Interviewer: What surface of the target does the binder cover?

Designer: A patch on an archaeal FprA family A-type flavoprotein, where a loop and neighbouring helices present charged side chains among hydrophobic ones. The binder is a helical miniprotein of 66 residues. Every structure and binding outcome here comes from computation, not measurement.

Interviewer: The target sequence is MVDAVVVYSTRSGSTGRMAKAVAEGLVEGGLDVKVYDLRRSIFEDFKEELEKAKAVVVGTPTHDYMPAYEVNVLLSKMEELNVKGKIGAVFGSYGWSGEAVYEVQRRMRSLGFNVVTDPLRIIEDPDEDGLRRCRELGLAIAGKVKGEAS

The starting binder is MSREELKKAIEKVVYEVIEKAFAEGNKDKYDVFLLARKRAHEEGLDGDFDLLLDVYFRLWEEFMAQ

Structure prediction before any mutation:
């Protein structure tokens, strides 16, 4: 049984390091977690976990004010899934602008996710404090999942 | 396989997928990307994601310009 799925895209590795830290927080909070790099996994690899998970956490860098292309593809495909009521959260790194995470949040809310926190943005590569914030996000999400499951 | 050979193999697969999709009336850029991505994966051609994506964008634009 999968409780949470973390899906992300990363080019330089910064968002990937955030994703790992978020997943560590989810696991520390007692959840069964699956983590997928959208640049290495096809949709069929994780579709069923997305449908079963109680929480979906999406990570993206910002490319030209927009999420990574494969994140946009994911969001479009999730229109075909039953995601209403699932807990949602968004994180990402950015260099020039960080608008991508807010667009992802908006899209997830329109799909029916309960997006429970503001997106977590970290400028460039996360330092130790940035990684701590990512772990704290994971812990917070796990608390909400366990609160809904009781 | 050389990068040039890989690029040509990707181009063939992606071209065929987009051509078939357009012939069936499917011009959903995101949906057709997933079809092309799956086909490339099945043939072991998706290890260089950026190359796959660059080829897809270029061929997509060529089909849309017709």
């Amino acid at each position: 049984m999968v409780d949470a799925v973390v899906v992300y895209s990363t080019r330089s590795g910064s968002t990937g390091r955030m994703a790992k830290a978020v997943a560590e927080g989810l696991v520390e909070g007692g959840l069964d977690v699956k983590v997928y790099d959208l640049r290495r996994s096809i949709f069929e690899d994780f579709k069923e976990e997305l449908e079963k998970a109680k929480a979906v956490v999406v990570g993206t860098p910002t490319h030209d004010y927009m999420p990574a292309y494969e994140v946009n593809v994911l969001l479009s495909k999730m229109e075909e899934l039953n995601v209403k009521g699932k807990i949602g959260a968004v994180f990402g790194s950015y260099g020039w602008s960080g608008e991508a995470v807010y667009e992802v949040q908006r899209r997830m809310r329109s799909l029916g996710f309960n997006v429970v926190t503001d997106p977590l943005r970290i400028i460039e590569d996360p330092d130790e404090d940035g990684l701590r914030r990512c772990r704290e996000l994971g812990l917070a999400i796990a608390g909400k999942v366990k609160g809904e499951a009781s | 396989m050389s990068r040039e050979e890989l690029k040509k193999a990707i181009e063939k697969v992606v071209y065929e997928v987009i051509e078939k999709a357009f012939a069936e009336g499917n011009k959903d850029k995101y949906d057709v990307f997933l079809l092309a991505r799956k086909r490339a994966h099945e043939e072991g051609l998706d290890g260089d994601f950026d190359l796959l994506l660059d080829v897809y964008f270029r061929l997509w634009e060529e089909f849309m310009a017709q």

How do they meet?

Designer: The binder's second and third helices lie against the target's loop around R39, nearby I42, and a helical stretch from Y69 to K77. Each variant is compared with the reference, the best design so far.

Interviewer: Does L34D improve predicted binding?

Designer: No, it's roughly neutral, so leucine stays. On the binder's second helix, L34 rests against the target's V73 and K77. Aspartate gives up V73 but forms a salt bridge with K77, and binder K38 gains one with target E44. The charge pairing may offset the lost hydrophobic contact.

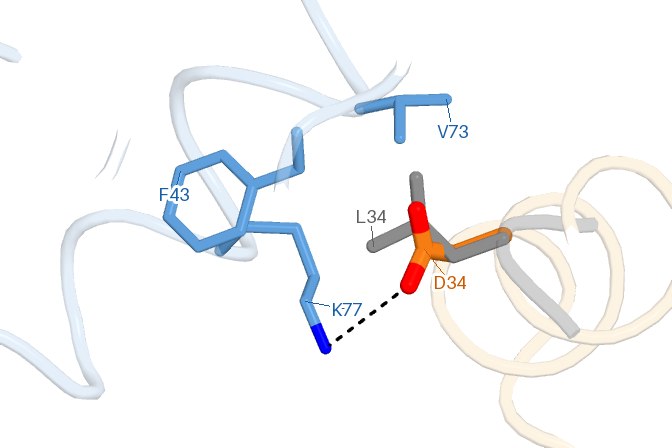
L34D beside target F43, V73 and K77, with the old side chain gray, the new one orange and target residues blue. Each close-up shows one of several predicted models, with close polar atoms joined by dashes; a bond that most other predictions lack is treated as absent in the text.

Interviewer: Is the variant with R37A and F49L predicted to bind worse than the reference?

Designer: Yes, far worse, with no reliable placement on the target. Binder R37, on the second helix, normally hydrogen-bonds to the backbone of target L38, R39 and S41 and touches I42. Binder F49, on the third, lies against target R39 and E70. Both side chains shrink, and either could be responsible.

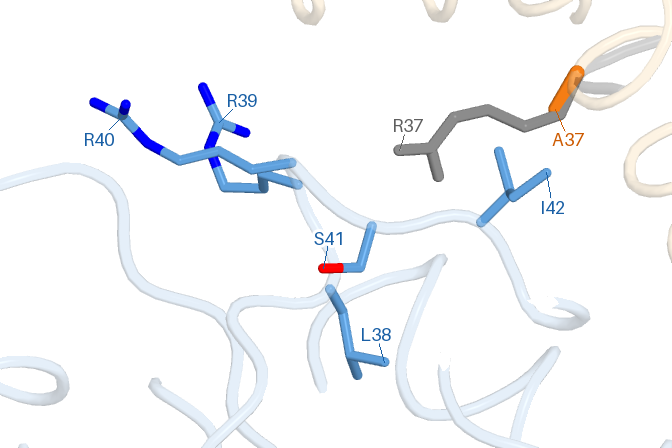
R37A overlaid on the earlier pose, with target residues L38 through I42.

Interviewer: Assess whether D31E with D50Y damages binding.

Designer: It does; predicted binding suffers badly, and no convincing complex emerges. Binder D31, on the second helix, forms a salt bridge with target K77, and D50, on the third, forms one with target R39. Glutamate lengthens the first acid while tyrosine replaces the second with a neutral ring. Their effects can't be separated.

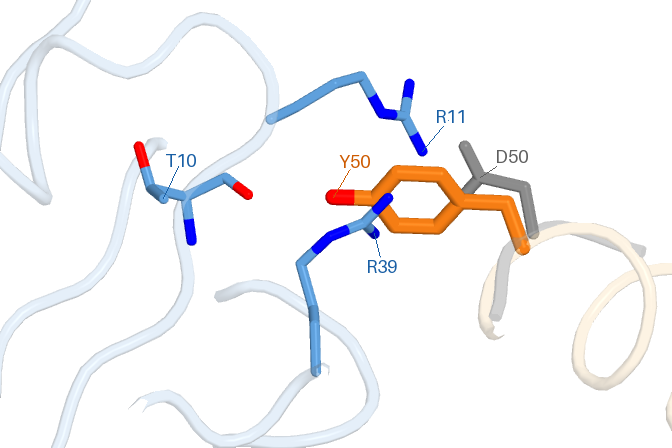
D50Y overlaid on the earlier pose, near target T10, R11 and R39.

Interviewer: Give me a call on R37F: keep, cut, or indifferent?

Designer: Cut; predicted binding worsens sharply, and the binder's position becomes uncertain. Phenylalanine has no way to replace arginine's hydrogen bonds to the target loop. A bulky, wholly nonpolar ring may be a poor neighbour for that exposed backbone.

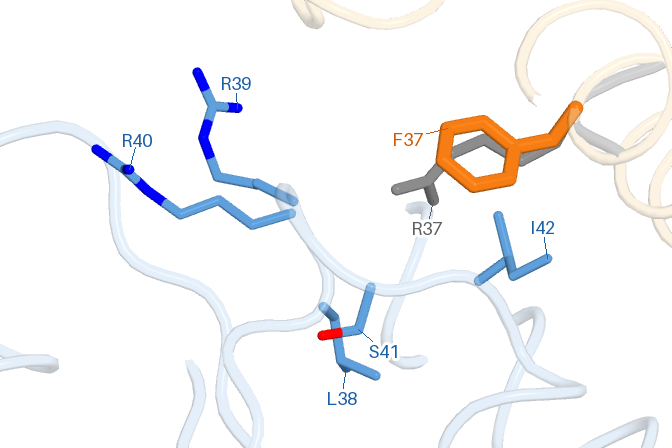
R37F overlaid on the earlier pose, beside target residues L38 through I42.

Interviewer: Does F57L improve binding?

Designer: Yes, in the prediction, and this becomes the reference. On the binder's third helix, both phenylalanine and leucine lean on target Y69. The smaller, more flexible leucine may fit more comfortably, though the unchanged contact doesn't explain the gain.

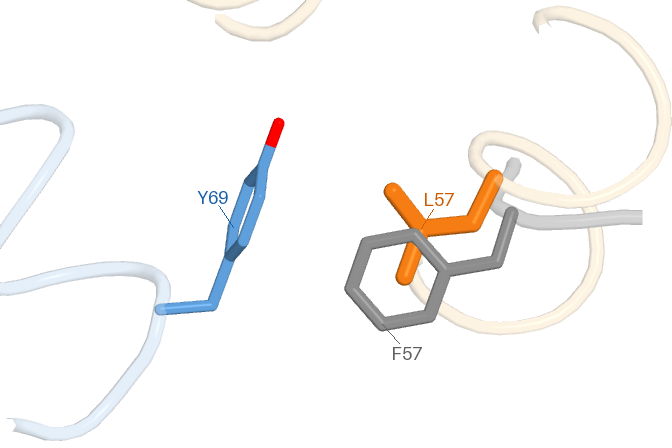
F57L next to target Y69.

Interviewer: Is the F49E variant expected to bind worse than the reference?

Designer: Yes, much worse, and it has no dependable pose. Glutamate might seem a partner for target R39, but the phenylalanine it replaces also covers target E70. The swap probably sacrifices a broad packing surface while bringing negative charges together.

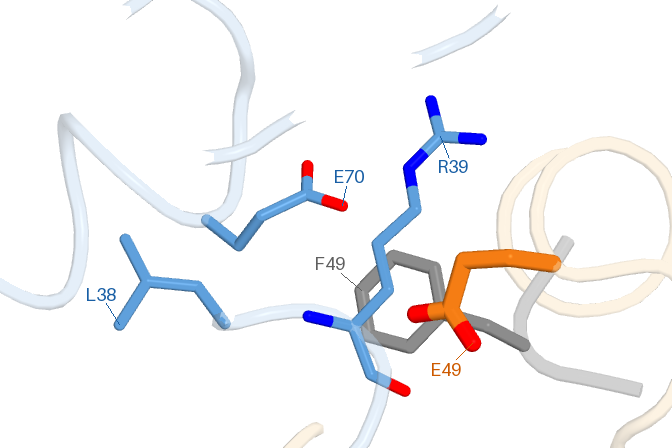
F49E with target L38, R39 and E70.

Interviewer: Assess whether F33K damages binding.

Designer: It does; modelled binding suffers severely, with no clear docking position. F33, on the binder's second helix, sits against target Y69 and V73. Lysine likely suits that hydrophobic spot poorly because its charge prefers water.

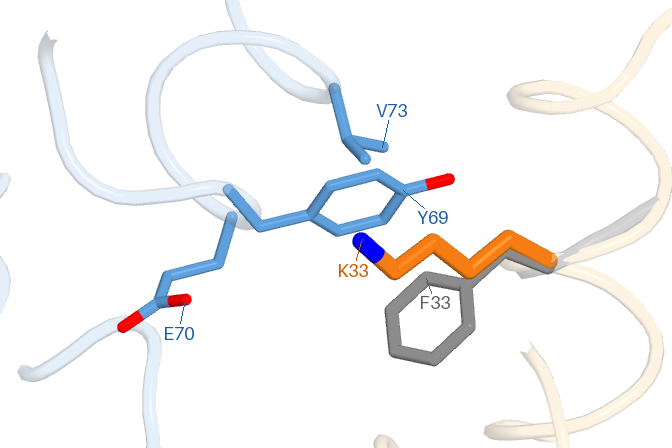
F33K overlaid on the earlier pose, with target Y69, E70 and V73.

Interviewer: Keep, cut, or indifferent on F49V?

Designer: Cut; computed binding falls a long way. Valine still meets target R39 but no longer reaches E70, and binder R37 loses touch with target I42. Being hydrophobic apparently isn't enough here without the ring's size.

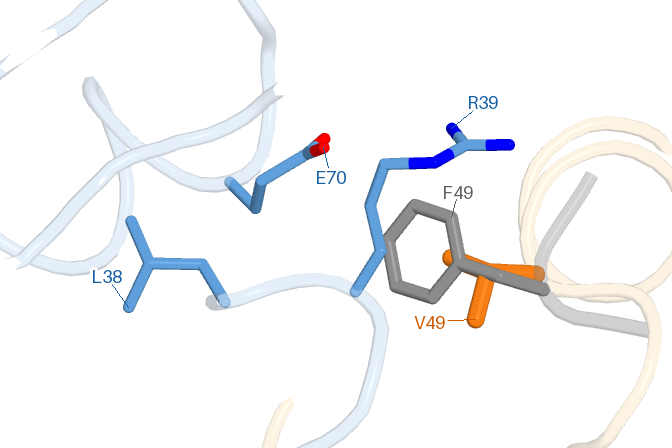
F49V near target L38, R39 and E70.

Interviewer: Does R37H improve binding?

Designer: Yes, it's predicted to, and the reference now carries H37 alongside L57. Histidine retains the contact with target I42 but loses arginine's hydrogen bonds to the loop backbone, so those are dispensable in the model. A compact polar ring may suit this spot where phenylalanine doesn't, but the contacts leave the improvement unexplained.

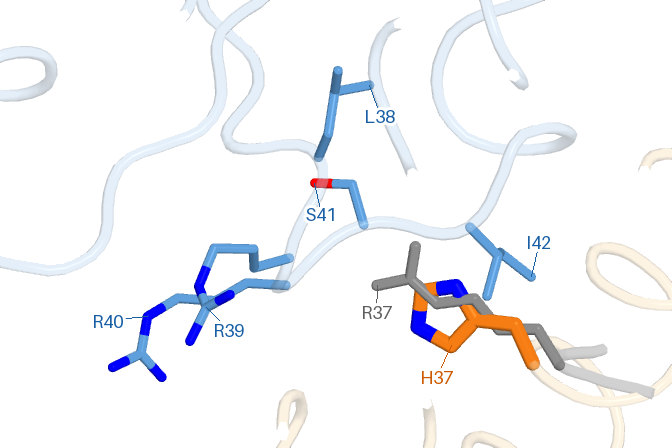
R37H beside target residues L38 through I42.

Interviewer: Is the H37V variant worse than the reference?

Designer: Yes, its predicted binding is weaker. Valine only grazes target I42, where histidine sits against it, and binder K38 loses contact with target E44. Taken together, the swaps here suggest a need for both reach and some polarity.

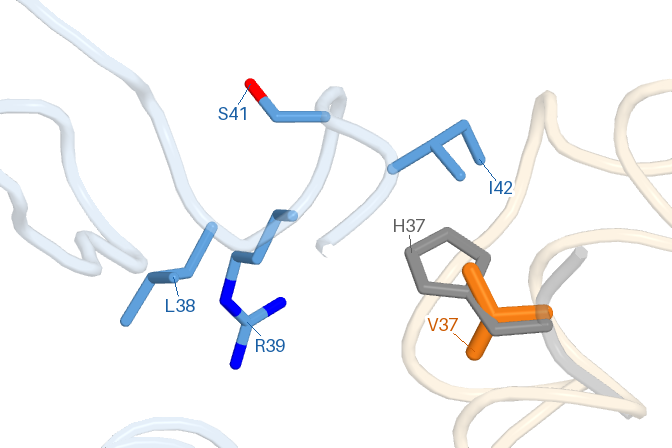
H37V with target L38, R39, S41 and I42.

Interviewer: Assess whether D31Y with D50W damages binding.

Designer: It does; expected binding suffers heavily, and the model can't place the binder with confidence. Large aromatics replace the acids that pair with target K77 and R39. Lost salt bridges or added bulk could explain it, at either position.

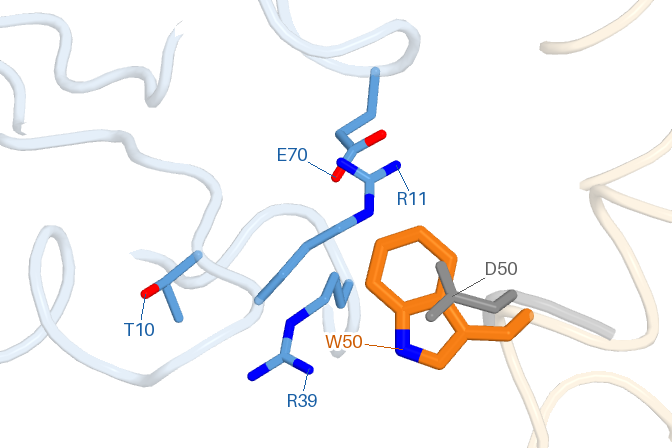
D50W near target T10, R11, R39 and E70.

Interviewer: What's your call on Y30H with L34D?

Designer: Keep; predicted binding improves, and both swaps enter the reference. On the binder's second helix, H30 preserves tyrosine's contacts with target Y69, N72, V73 and S76 and adds a hydrogen bond to S76. D34 trades leucine's packing on target F43 and V73 for a salt bridge with K77. Binder K38 also shifts from target E44 to I42. The earlier neutral result for L34D points toward the histidine, but that comes from a different reference, so the credit stays with the pair.

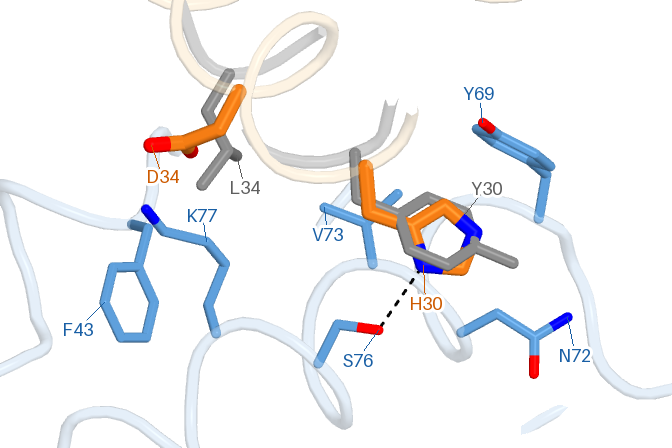
Y30H and L34D with target F43, Y69, N72, V73, S76 and K77.

Interviewer: Does D31N with F33N improve binding?

Designer: No, it makes predicted binding far worse. Binder N31 loses the salt bridge and only brushes target K77 and E80, although it also removes a like charge near E80. Binder N33 still meets target Y69 and V73, but with a small polar group in place of a hydrophobic ring. Either loss could matter.

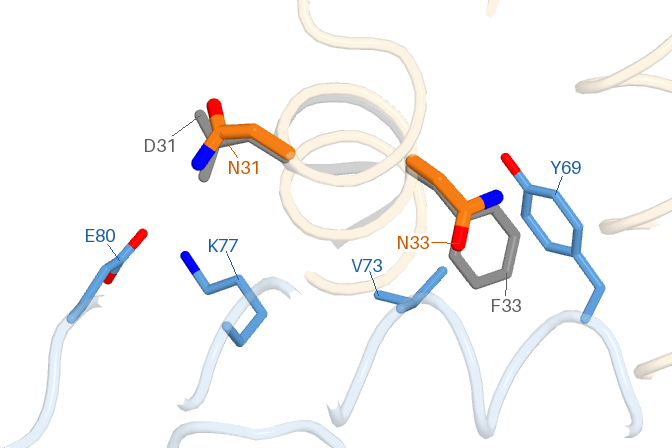
F33N and D31N with target Y69, V73, K77 and E80.

Interviewer: Is the D50Q variant worse than the reference?

Designer: Yes, far worse by prediction. In this reference, binder D50 forms salt bridges with target R11 and R39. Glutamine hydrogen-bonds to the same arginines but carries no charge, and binder D34 ends up near the like charge of target E44. With D50 changed alone, this is the clearest sign that the arginines favor an acid.

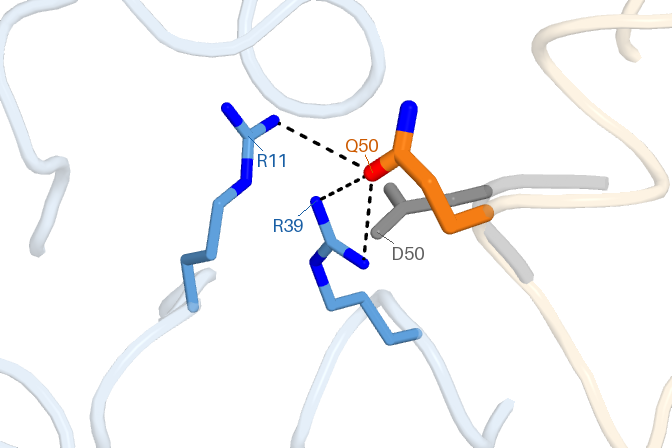
D50Q with target R11 and R39.

Interviewer: Assess whether F49A damages binding.

Designer: It does; computed binding suffers greatly. Like valine, alanine touches target R39 and misses E70. A methyl group presumably leaves empty much of the space the ring fills.

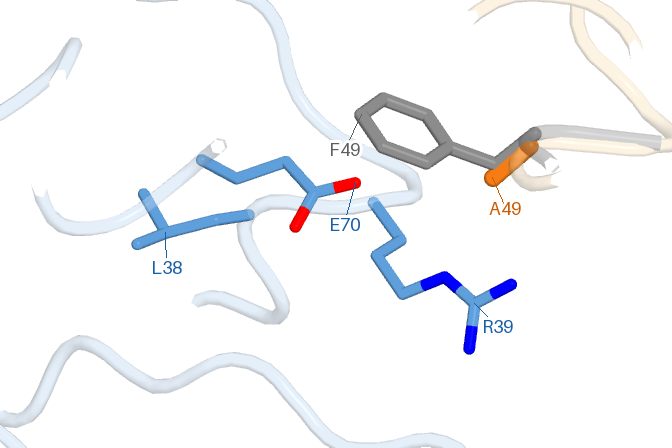
F49A beside target L38, R39 and E70.

Interviewer: Keep, cut, or indifferent on F33A with F49S?

Designer: Cut; predicted binding drops steeply, and no trustworthy pose remains. The binder loses the ring against target Y69 and V73 and the ring against R39 and E70. That fits the single swaps at both positions, without showing which loss costs more.

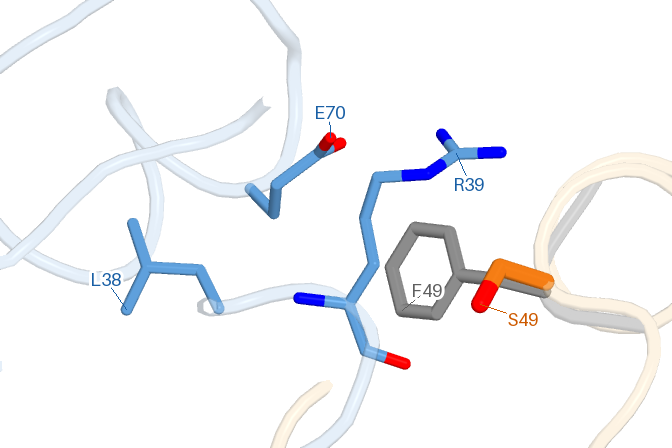
F49S overlaid on the earlier pose, near target L38, R39 and E70.

Interviewer: Does V13A improve binding?

Designer: No, it's predicted to be roughly neutral, so valine stays. This position is on the binder's first helix, and neither side chain makes lasting contact with the target.

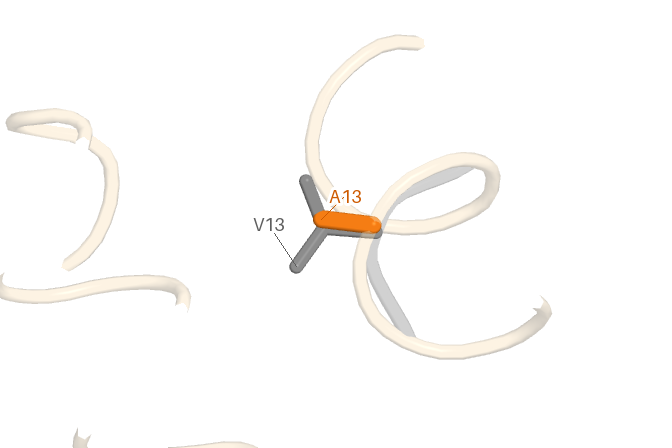
V13A, with no target residue close enough to draw.

Interviewer: Is the E42D variant worse than the reference?

Designer: No, it's about equivalent in the prediction, and glutamate stays. The swap shortens an acid on the binder's second helix while keeping its charge, and neither version steadily engages the target.

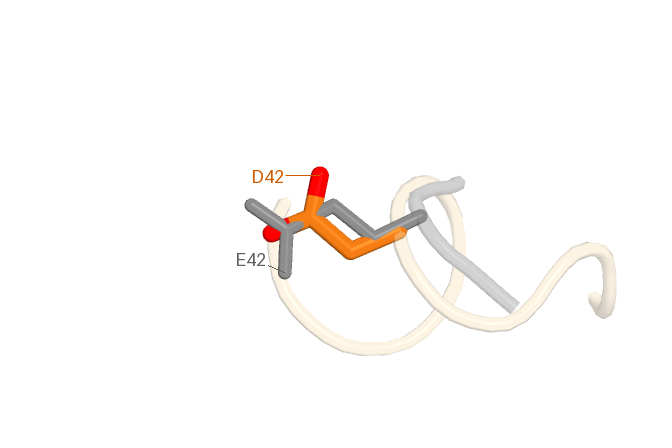
E42D, with no target residue near enough to show.

Interviewer: Assess whether E16A damages binding.

Designer: It doesn't; predicted binding is stable, and the reference is unchanged. Alanine removes a charge from the binder's first helix, but neither residue has a consistent target partner, which probably explains the indifference.

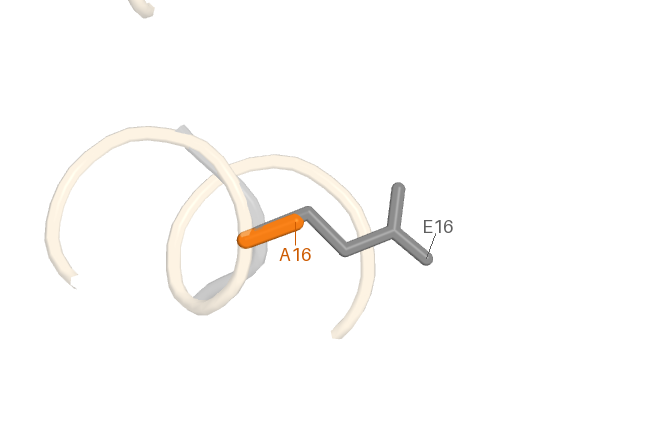
E16A, with no target residue within drawing range.

Interviewer: Which design comes out best overall?

Designer: The one carrying Y30H, L34D, R37H and F57L. It is predicted to bind far better than the start, with a confidently modelled interface.

Its sequence is MSREELKKAIEKVVYEVIEKAFAEGNKDKHDVFDLAHKRAHEEGLDGDFDLLLDVYLRLWEEFMAQ

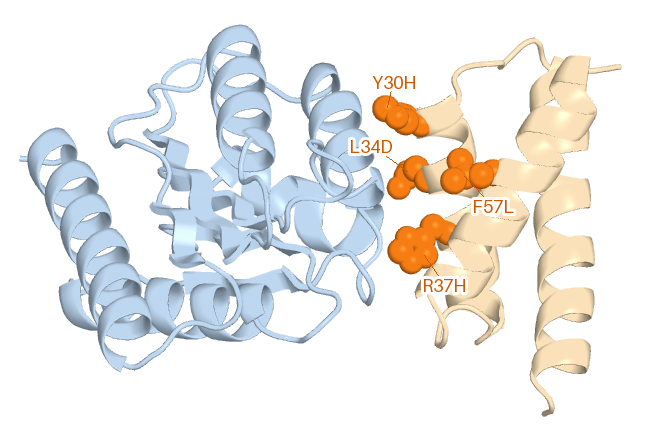
The whole final complex, with the target pale blue, the binder pale orange and side chains that differ from the start as orange spheres.

Interviewer: So what does this target want from a binder?

Designer: The predictions favor phenylalanine at binder position 33, against target Y69 and V73, and at 49, across R39 and E70, with aspartate at 50 facing R11 and R39. These appear to carry the interface. They also favor histidine at 37 against I42, leucine at 57 against Y69, and the combination of histidine at 30, hydrogen-bonding to S76, with aspartate at 34, pairing with K77. Binder D31 also pairs with K77 and is sensible to retain, though it is never changed alone. Binder K38 and H41 on I42, and L53 on Y69, complete the surface but are untested.

The swaps tried away from the interface make little predicted difference. What the predictions say to avoid is a charge such as lysine at 33, a small or acidic side chain at 49, a nonpolar one at 37, and losing the negative charge at 50.